Side-chain swaps in a minibinder against a DUF302 protein

The target was a DUF302 domain-containing protein from Picrophilus torridus, possibly a single domain of it. Its site combined a helical surface with an adjoining loop, and the binder was an 83-residue helical miniprotein.

Target sequence: MFSEFKSSYDFNETLIKIKDFLNKNNVTIFCEVDHKKNAESVNMELNNEYLIVFGSPVLGTHLMIDNPRSGIELPLRILIYEKDGVNVLYVEPEYLKSVFDLGDEYINKISGLIKALESGLKNRNI

Starting binder: SFRFFDLFQRYLDGDKTVTAQQLREAAPETIRELQQRLRETERQIAQAGSGAERRRLEERRATIKEYIEDVPELLQYYLDQHP

The two are predicted to dock like this:
Amino acid sequence: MFSEFKSSYDFNETLIKIKDFLNKNNVTIFCEVDHKKNAESVNMELNNEYLIVFGSPVLGTHLMIDNPRSGIELPLRILIYEKDGVNVLYVEPEYLKSVFDLGDEYINKISGLIKALESGLKNRNI
Amino acid sequence: SFRFFDLFQRYLDGDKTVTAQQLREAAPETIRELQQRLRETERQIAQAGSGAERRRLEERRATIKEYIEDVPELLQYYLDQHP
């Protein structure tokens, strides 16, 4: 259901890079949830954890026309959290396709977007 | 470093001078370099005993294979954004 990758950058830089990437690719950020800040508001401690809710109204509408139940998993989300480094967690586009019987075209666009995002967060030294 | 990935990163960072032609030309060059490193890593695995050194080399092999697959996928992403 979920996949994740590690970022080569620290938490704050990863967050900046993700938001910059989404903006440059004309992807709307609908809302953001700072889980660590929310924990602090009730005097609890939490490692850095941040949710970005994003999407494209055009893409989302096409998916919901295919199957209105897909709207329960839209807009898309990315979770950035610290545990043994900086992790970026997302729902697999193939999971969405399978569960809601969606077409390939827009699912492939989501997969491509995530692949490009991941590439921007990798150090390619071997 | 690998020329295709360096160009693609410049594109992601907003460099408007990166072109489809540059990426198309860099892709086979980068793939050839990765394939050479893959062959070197496979030779090292063939000579390795068991244990941590072998596992480290097998992880490196998997990473190189992943990078080879990434090149055409990222090129296609660029082309889809710039029809």
């Amino acid at each position: 259901m979920f996949s994740e990758f590690k970022s080569s950058y620290d938490f704050n830089e990863t967050l900046i890079k993700i938001k910059d990437f989404l903006n440059k690719n004309n992807v709307t950020i609908f809302c953001e949830v700072d889980h660590k800040k929310n924990a602090e508001s009730v005097n609890m401690e939490l490692n850095n954890e941040y949710l970005i809710v994003f999407g494209s109204p055009v893409l989302g509408t096409h998916l919901m026309i295919d199957n209105p139940r897909s709207g329960i998993e839209l807009p898309l989300r990315i979770l950035i959290y610290e545990k043994d480094g900086v992790n970026v967690l997302y729902v697999e586009p193939e999971y969405l396709k399978s569960v809601f019987d969606l077409g390939d075209e827009y699912i492939n666009k989501i997969s491509g977007l995530i692949k490009a995002l991941e590439s921007g967060l990798k150090n390619r030294n071997i | 470093s690998f020329r295709f990935f360096d160009l693609f990163q410049r594109y992601l960072d907003g460099d408007k001078t990166v072109t489809a032609q540059q990426l198309r030309e860099a892709a086979p060059e980068t793939i050839r370099e990765l394939q050479q490193r893959l062959r070197e890593t496979e030779r090292q695995i063939a000579q390795a005993g068991s244990g941590a050194e072998r596992r480290r080399l097998e992880e490196r092999r998997a990473t190189i294979k992943e990078y080879i697959e990434d090149v055409p996928e990222l090129l296609q992403y660029y082309l889809d954004q710039h029809p």

At the outset, the binder's first helix faced target F21, K24, A116, S119 and R124. Its third helix ran from target I126, past the basic residues K122, R124 and K115, to G112, L113 and N25. Affinity was never measured, and every structure and outcome here is a prediction.

1. The complex bearing F5Q/Q81L was predicted to be far looser than with the starting design. Binder F5 had rested against target R124, while Q81 only grazed target N25. The variant could not be placed reliably on the target. Losing an aromatic ring beside the arginine may have mattered, but the two swaps were not separated.

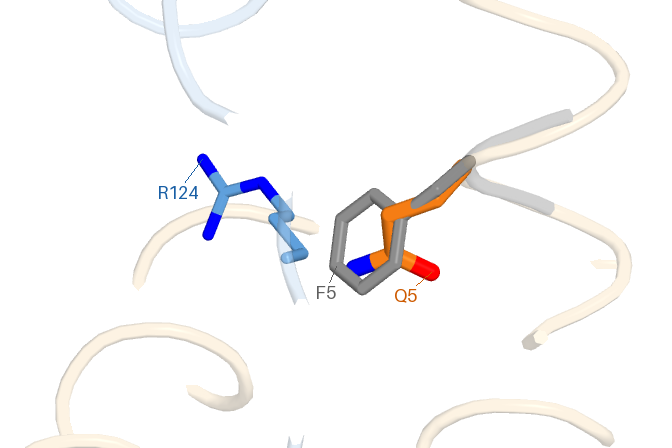
F5Q near target R124, with the old side chain in gray, the new one in orange and target residues in blue. Throughout, dashed lines are the polar contacts of just the one model drawn; the text follows the consensus of the predictions, so the two can differ.

2. The model estimated that F2L/E73Y diminished binding relative to the starting design. Binder L2 gave up the phenylalanine's contact with target I126. Y73 lay against target S111 and K115 but could not keep the glutamate's salt bridge to K115. The binder's first helix also lost its contacts with target F21 and K24, so the cost could have had several sources.

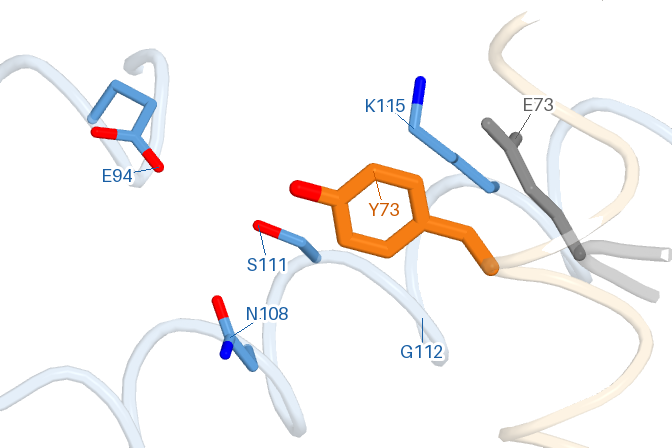
E73Y with target S111, G112 and K115.

3. In a word, the prediction for Y67F/E73I against the starting design was better. Binder F67 kept the tyrosine's contacts with target R124 and I126 and added K122. I73 gave up the salt bridge but stayed against target K115. Lysine and arginine have long hydrocarbon stems, which may explain why less polar partners suited them, though neither swap could be credited alone. This variant became the best design so far.

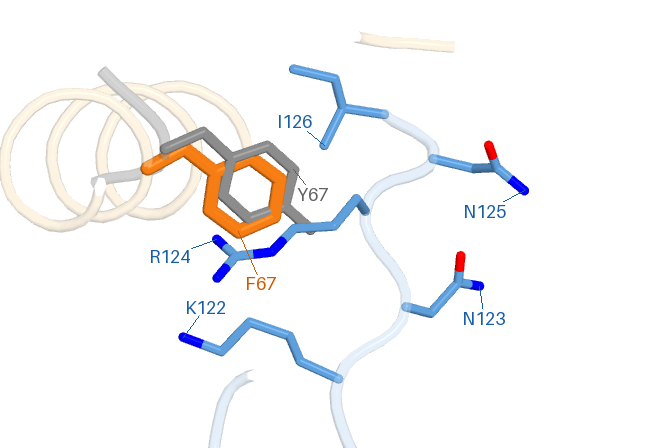
Y67F beside target K122, R124 and I126.

4. With Y77F added, the complex was predicted to be tighter than with the best design so far. Removing the hydroxyl cost a hydrogen bond to target N25, yet the ring still touched N25, G112, L113 and A116 and now reached F21. Binder D80 also gained a salt bridge to target K109. A plain ring apparently fitted this largely nonpolar patch better, and the swap joined Y67F/E73I in the best design so far.

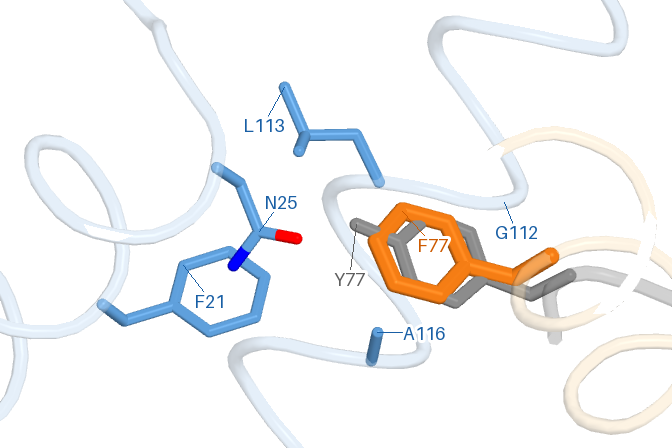
Y77F among target F21, N25, G112, L113 and A116.

5. The model estimated that I73Y weakened binding compared with the best design so far. Both side chains lay against target K115, so the larger ring found no new partner, and binder D80 lost its salt bridge to target K109. The extra bulk may have shifted this end of the helix. Isoleucine was kept.

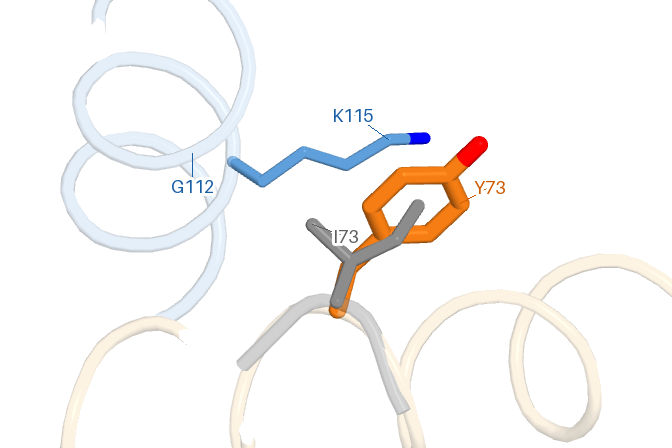
I73Y next to target G112 and K115.

6. D13W/L74A was predicted to be worse than the best design so far. Binder D13 had scarcely reached target K24, whereas W13 lay against target K17, F21, G120 and L121 and hydrogen-bonded to Y9 and the G120 backbone. A74, however, lost the leucine's hold on target K115, A116 and S119, and binder D70 lost its bridge to K115. New contacts at the edge perhaps could not offset a gap in the middle.

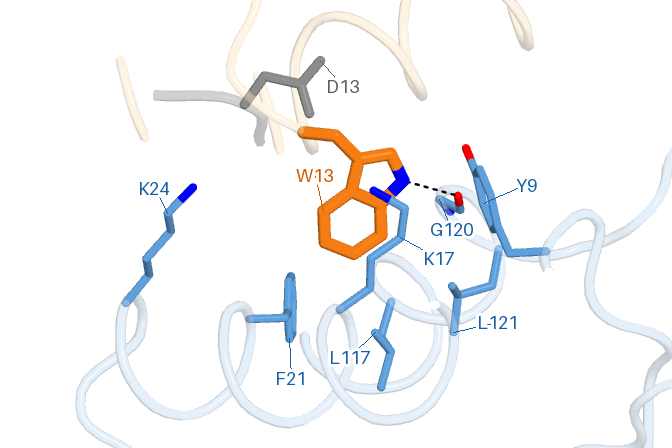
D13W with target Y9, K17, F21, G120 and L121.

7. The complex bearing L74F was predicted to be much looser than with the best design so far. Binder L74 had fitted against target K115, A116 and S119, but with phenylalanine no dependable bound arrangement emerged. Since both side chains are hydrophobic, the likely difficulty was the size and shape of the rigid ring.

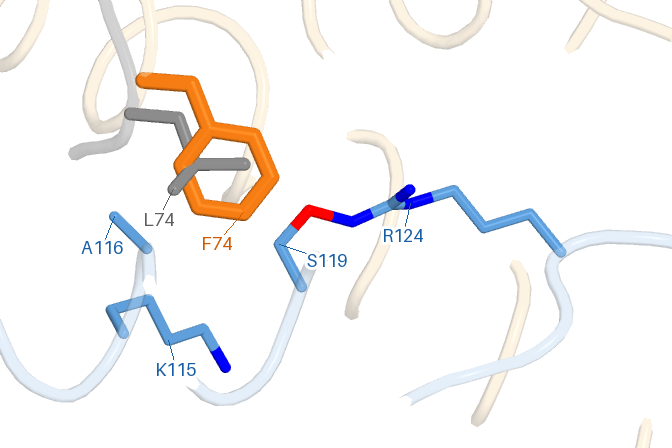
L74F near target K115, A116, S119 and R124.

8. The model estimated that R37S left binding about the same as in the best design so far. In the binder's second helix, arginine and serine alike made only glancing contact with target I126. Neither length nor charge seemed important here, and the swap was not carried forward.

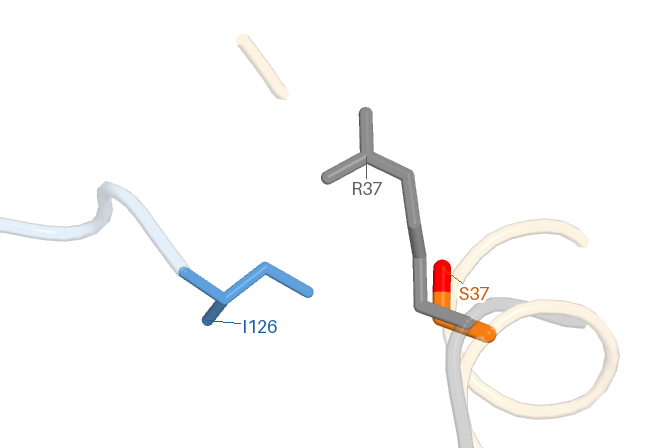
R37S near target I126.

9. Set against the best design so far, the forecast for F5L/D13E was worse. Binder L5 stayed against target R124 and added a backbone hydrogen bond to it, while E13 remained as marginal to target K24 as the aspartate had been. R124 traded its salt bridge with binder D70 for one with D6, and binder F77 lost target F21. These rearrangements may have outweighed new contacts with target I126.

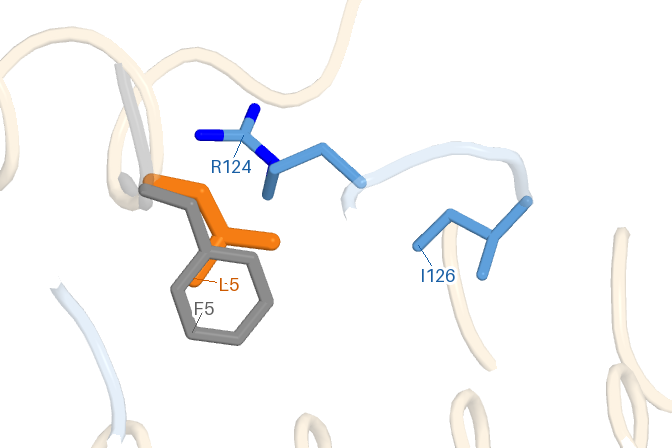
F5L with target R124 and I126.

10. The complex bearing L12Q/L74I was likely looser, by the model, than with the best design so far. Binder Q12 kept target F21 and hydrogen-bonded to the A116 backbone, but lost S119. I74 retained only target K115, and binder D70 lost its bridge to target K122. Isoleucine branches closer to the backbone than leucine and may have filled the space poorly, although the glutamine could also have contributed.

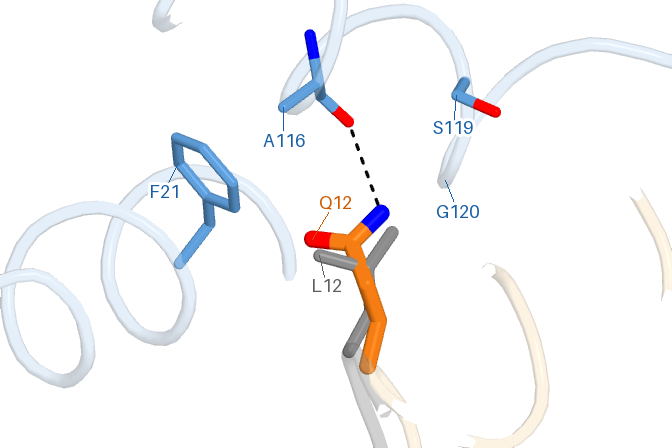
L12Q among target F21, A116, S119 and G120.

11. The model estimated that L12F/D13Y reduced binding relative to the best design so far. Binder F12 left target S119 and spread across K17, F21, L117, G120 and L121, while Y13 reached target Y9 and K17. Meanwhile, binder F67 and D70 both lost target K122. The added rings may have drawn the binder toward one side of the site at the loop's expense.

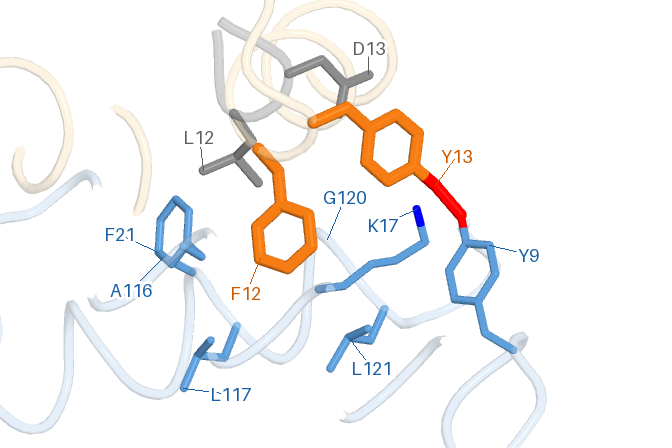
L12F/D13Y with target Y9, K17, F21, L117, G120 and L121.

12. The one-word prediction for F8I/D70E, against the best design so far, was worse. Binder F8 had covered target A116 and S119, whereas I8 merely brushed S119, and binder F77 lost target F21. E70 kept the aspartate's salt bridges to target K115, K122 and R124 but came near the like-charged E118. Either poorer packing or charge repulsion could have been responsible.

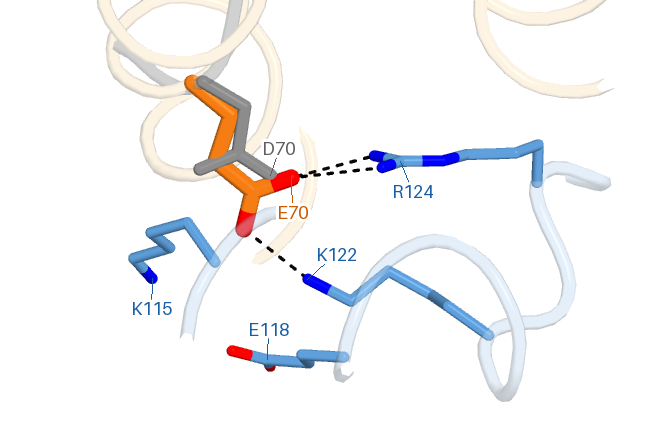
D70E among target K115, E118, K122 and R124.

13. With F67L/D80N, the complex was predicted to be looser than with the best design so far. Binder L67 held target R124 but lost K122 and I126, and binder E66 and D70 lost their bridges to K122. Neutral N80 could not keep the salt bridge to target K109. Contacts thinned at both ends of the third helix, so either swap might explain the decline.

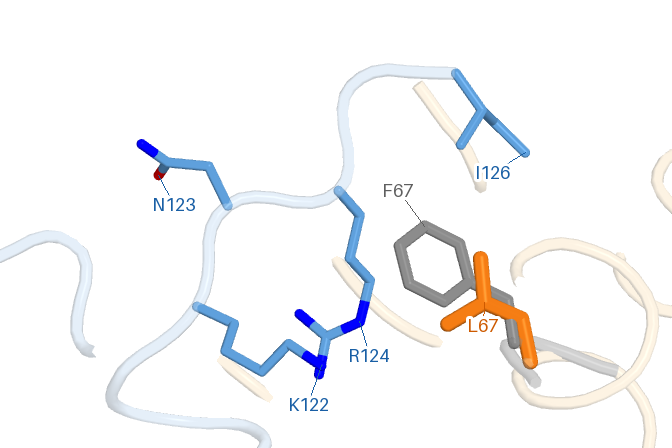
F67L beside target K122, R124 and I126.

14. The model estimated that D70E alone made little difference to binding relative to the best design so far. The longer acid kept the bridges to target K122 and R124, lost K115 and approached E118. This tolerance suggested that F8I was the more costly swap in variant 12. Aspartate was retained.

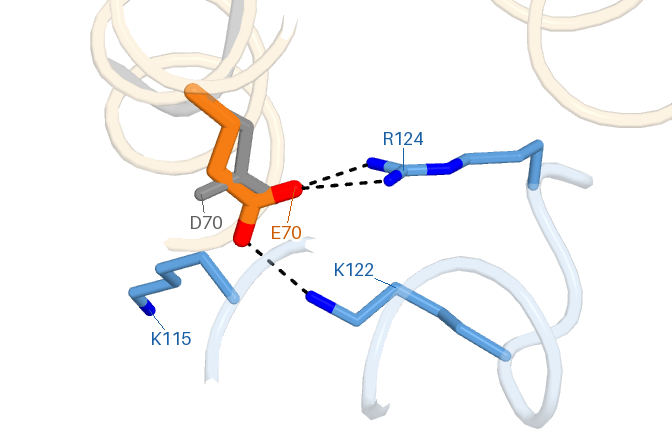
D70E with target K115, K122 and R124.

15. F8H was predicted to be far worse than the best design so far. Where binder F8 had lain over target A116 and S119, histidine made no lasting contact. Binder L12 also lost target S119, and Q81 lost a hydrogen bond to target N25. Taken with F8I, this suggested a need for a side chain both large and nonpolar.

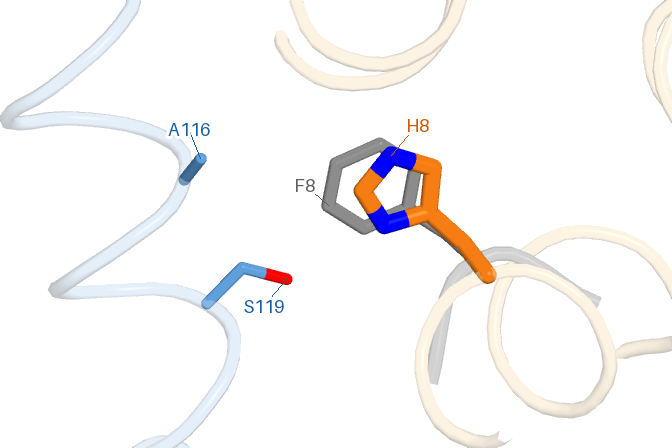
F8H near target A116 and S119.

16. The complex bearing L74Y was predicted to be far looser than with the best design so far. Binder Y74 kept target K115 and S119 and gained a hydrogen bond to R124, but left A116. Further along, binder D80 and Q81 lost their polar links to target K109 and N25. As with phenylalanine, the ring was probably too bulky for the helix to seat properly.

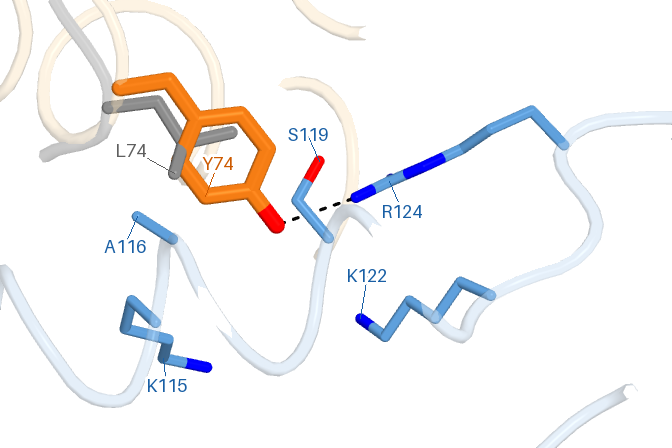
L74Y among target K115, A116, S119, K122 and R124.

The best design overall was variant 4, carrying Y67F/E73I/Y77F. It was predicted to bind far better than the starting design, with a confidently modelled interface.

Final binder: SFRFFDLFQRYLDGDKTVTAQQLREAAPETIRELQQRLRETERQIAQAGSGAERRRLEERRATIKEFIEDVPILLQFYLDQHP

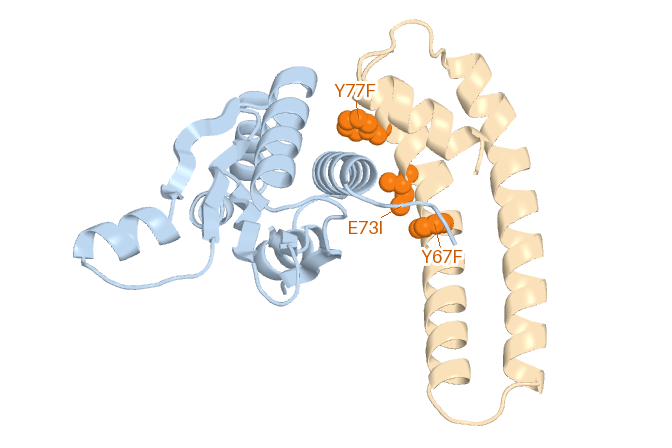
The final complex, with the target in pale blue, the binder in pale orange and the side chains that differ from the start as orange spheres.

The predictions favored closely fitted nonpolar side chains over the target's helical surface: phenylalanine at binder position 8 over target A116 and S119, leucine at 74 against K115, A116 and S119, and phenylalanine rather than tyrosine at 77, between F21 and L113. Isoleucine was preferred to tyrosine at 73. Binder F2, F5, L12 and F67 also appeared worth keeping, although they were tested only in paired swaps.

Around this core, the predictions favored acids facing the target's basic residues. Either aspartate or glutamate served at binder position 70, near target K122 and R124, while binder E66 paired with K122 and D80 with K109. The clearest things to avoid were aromatic rings at binder position 74 and smaller or more polar side chains at 8. Large rings at 12 or 13 added contacts, but no variant carrying them improved predicted binding.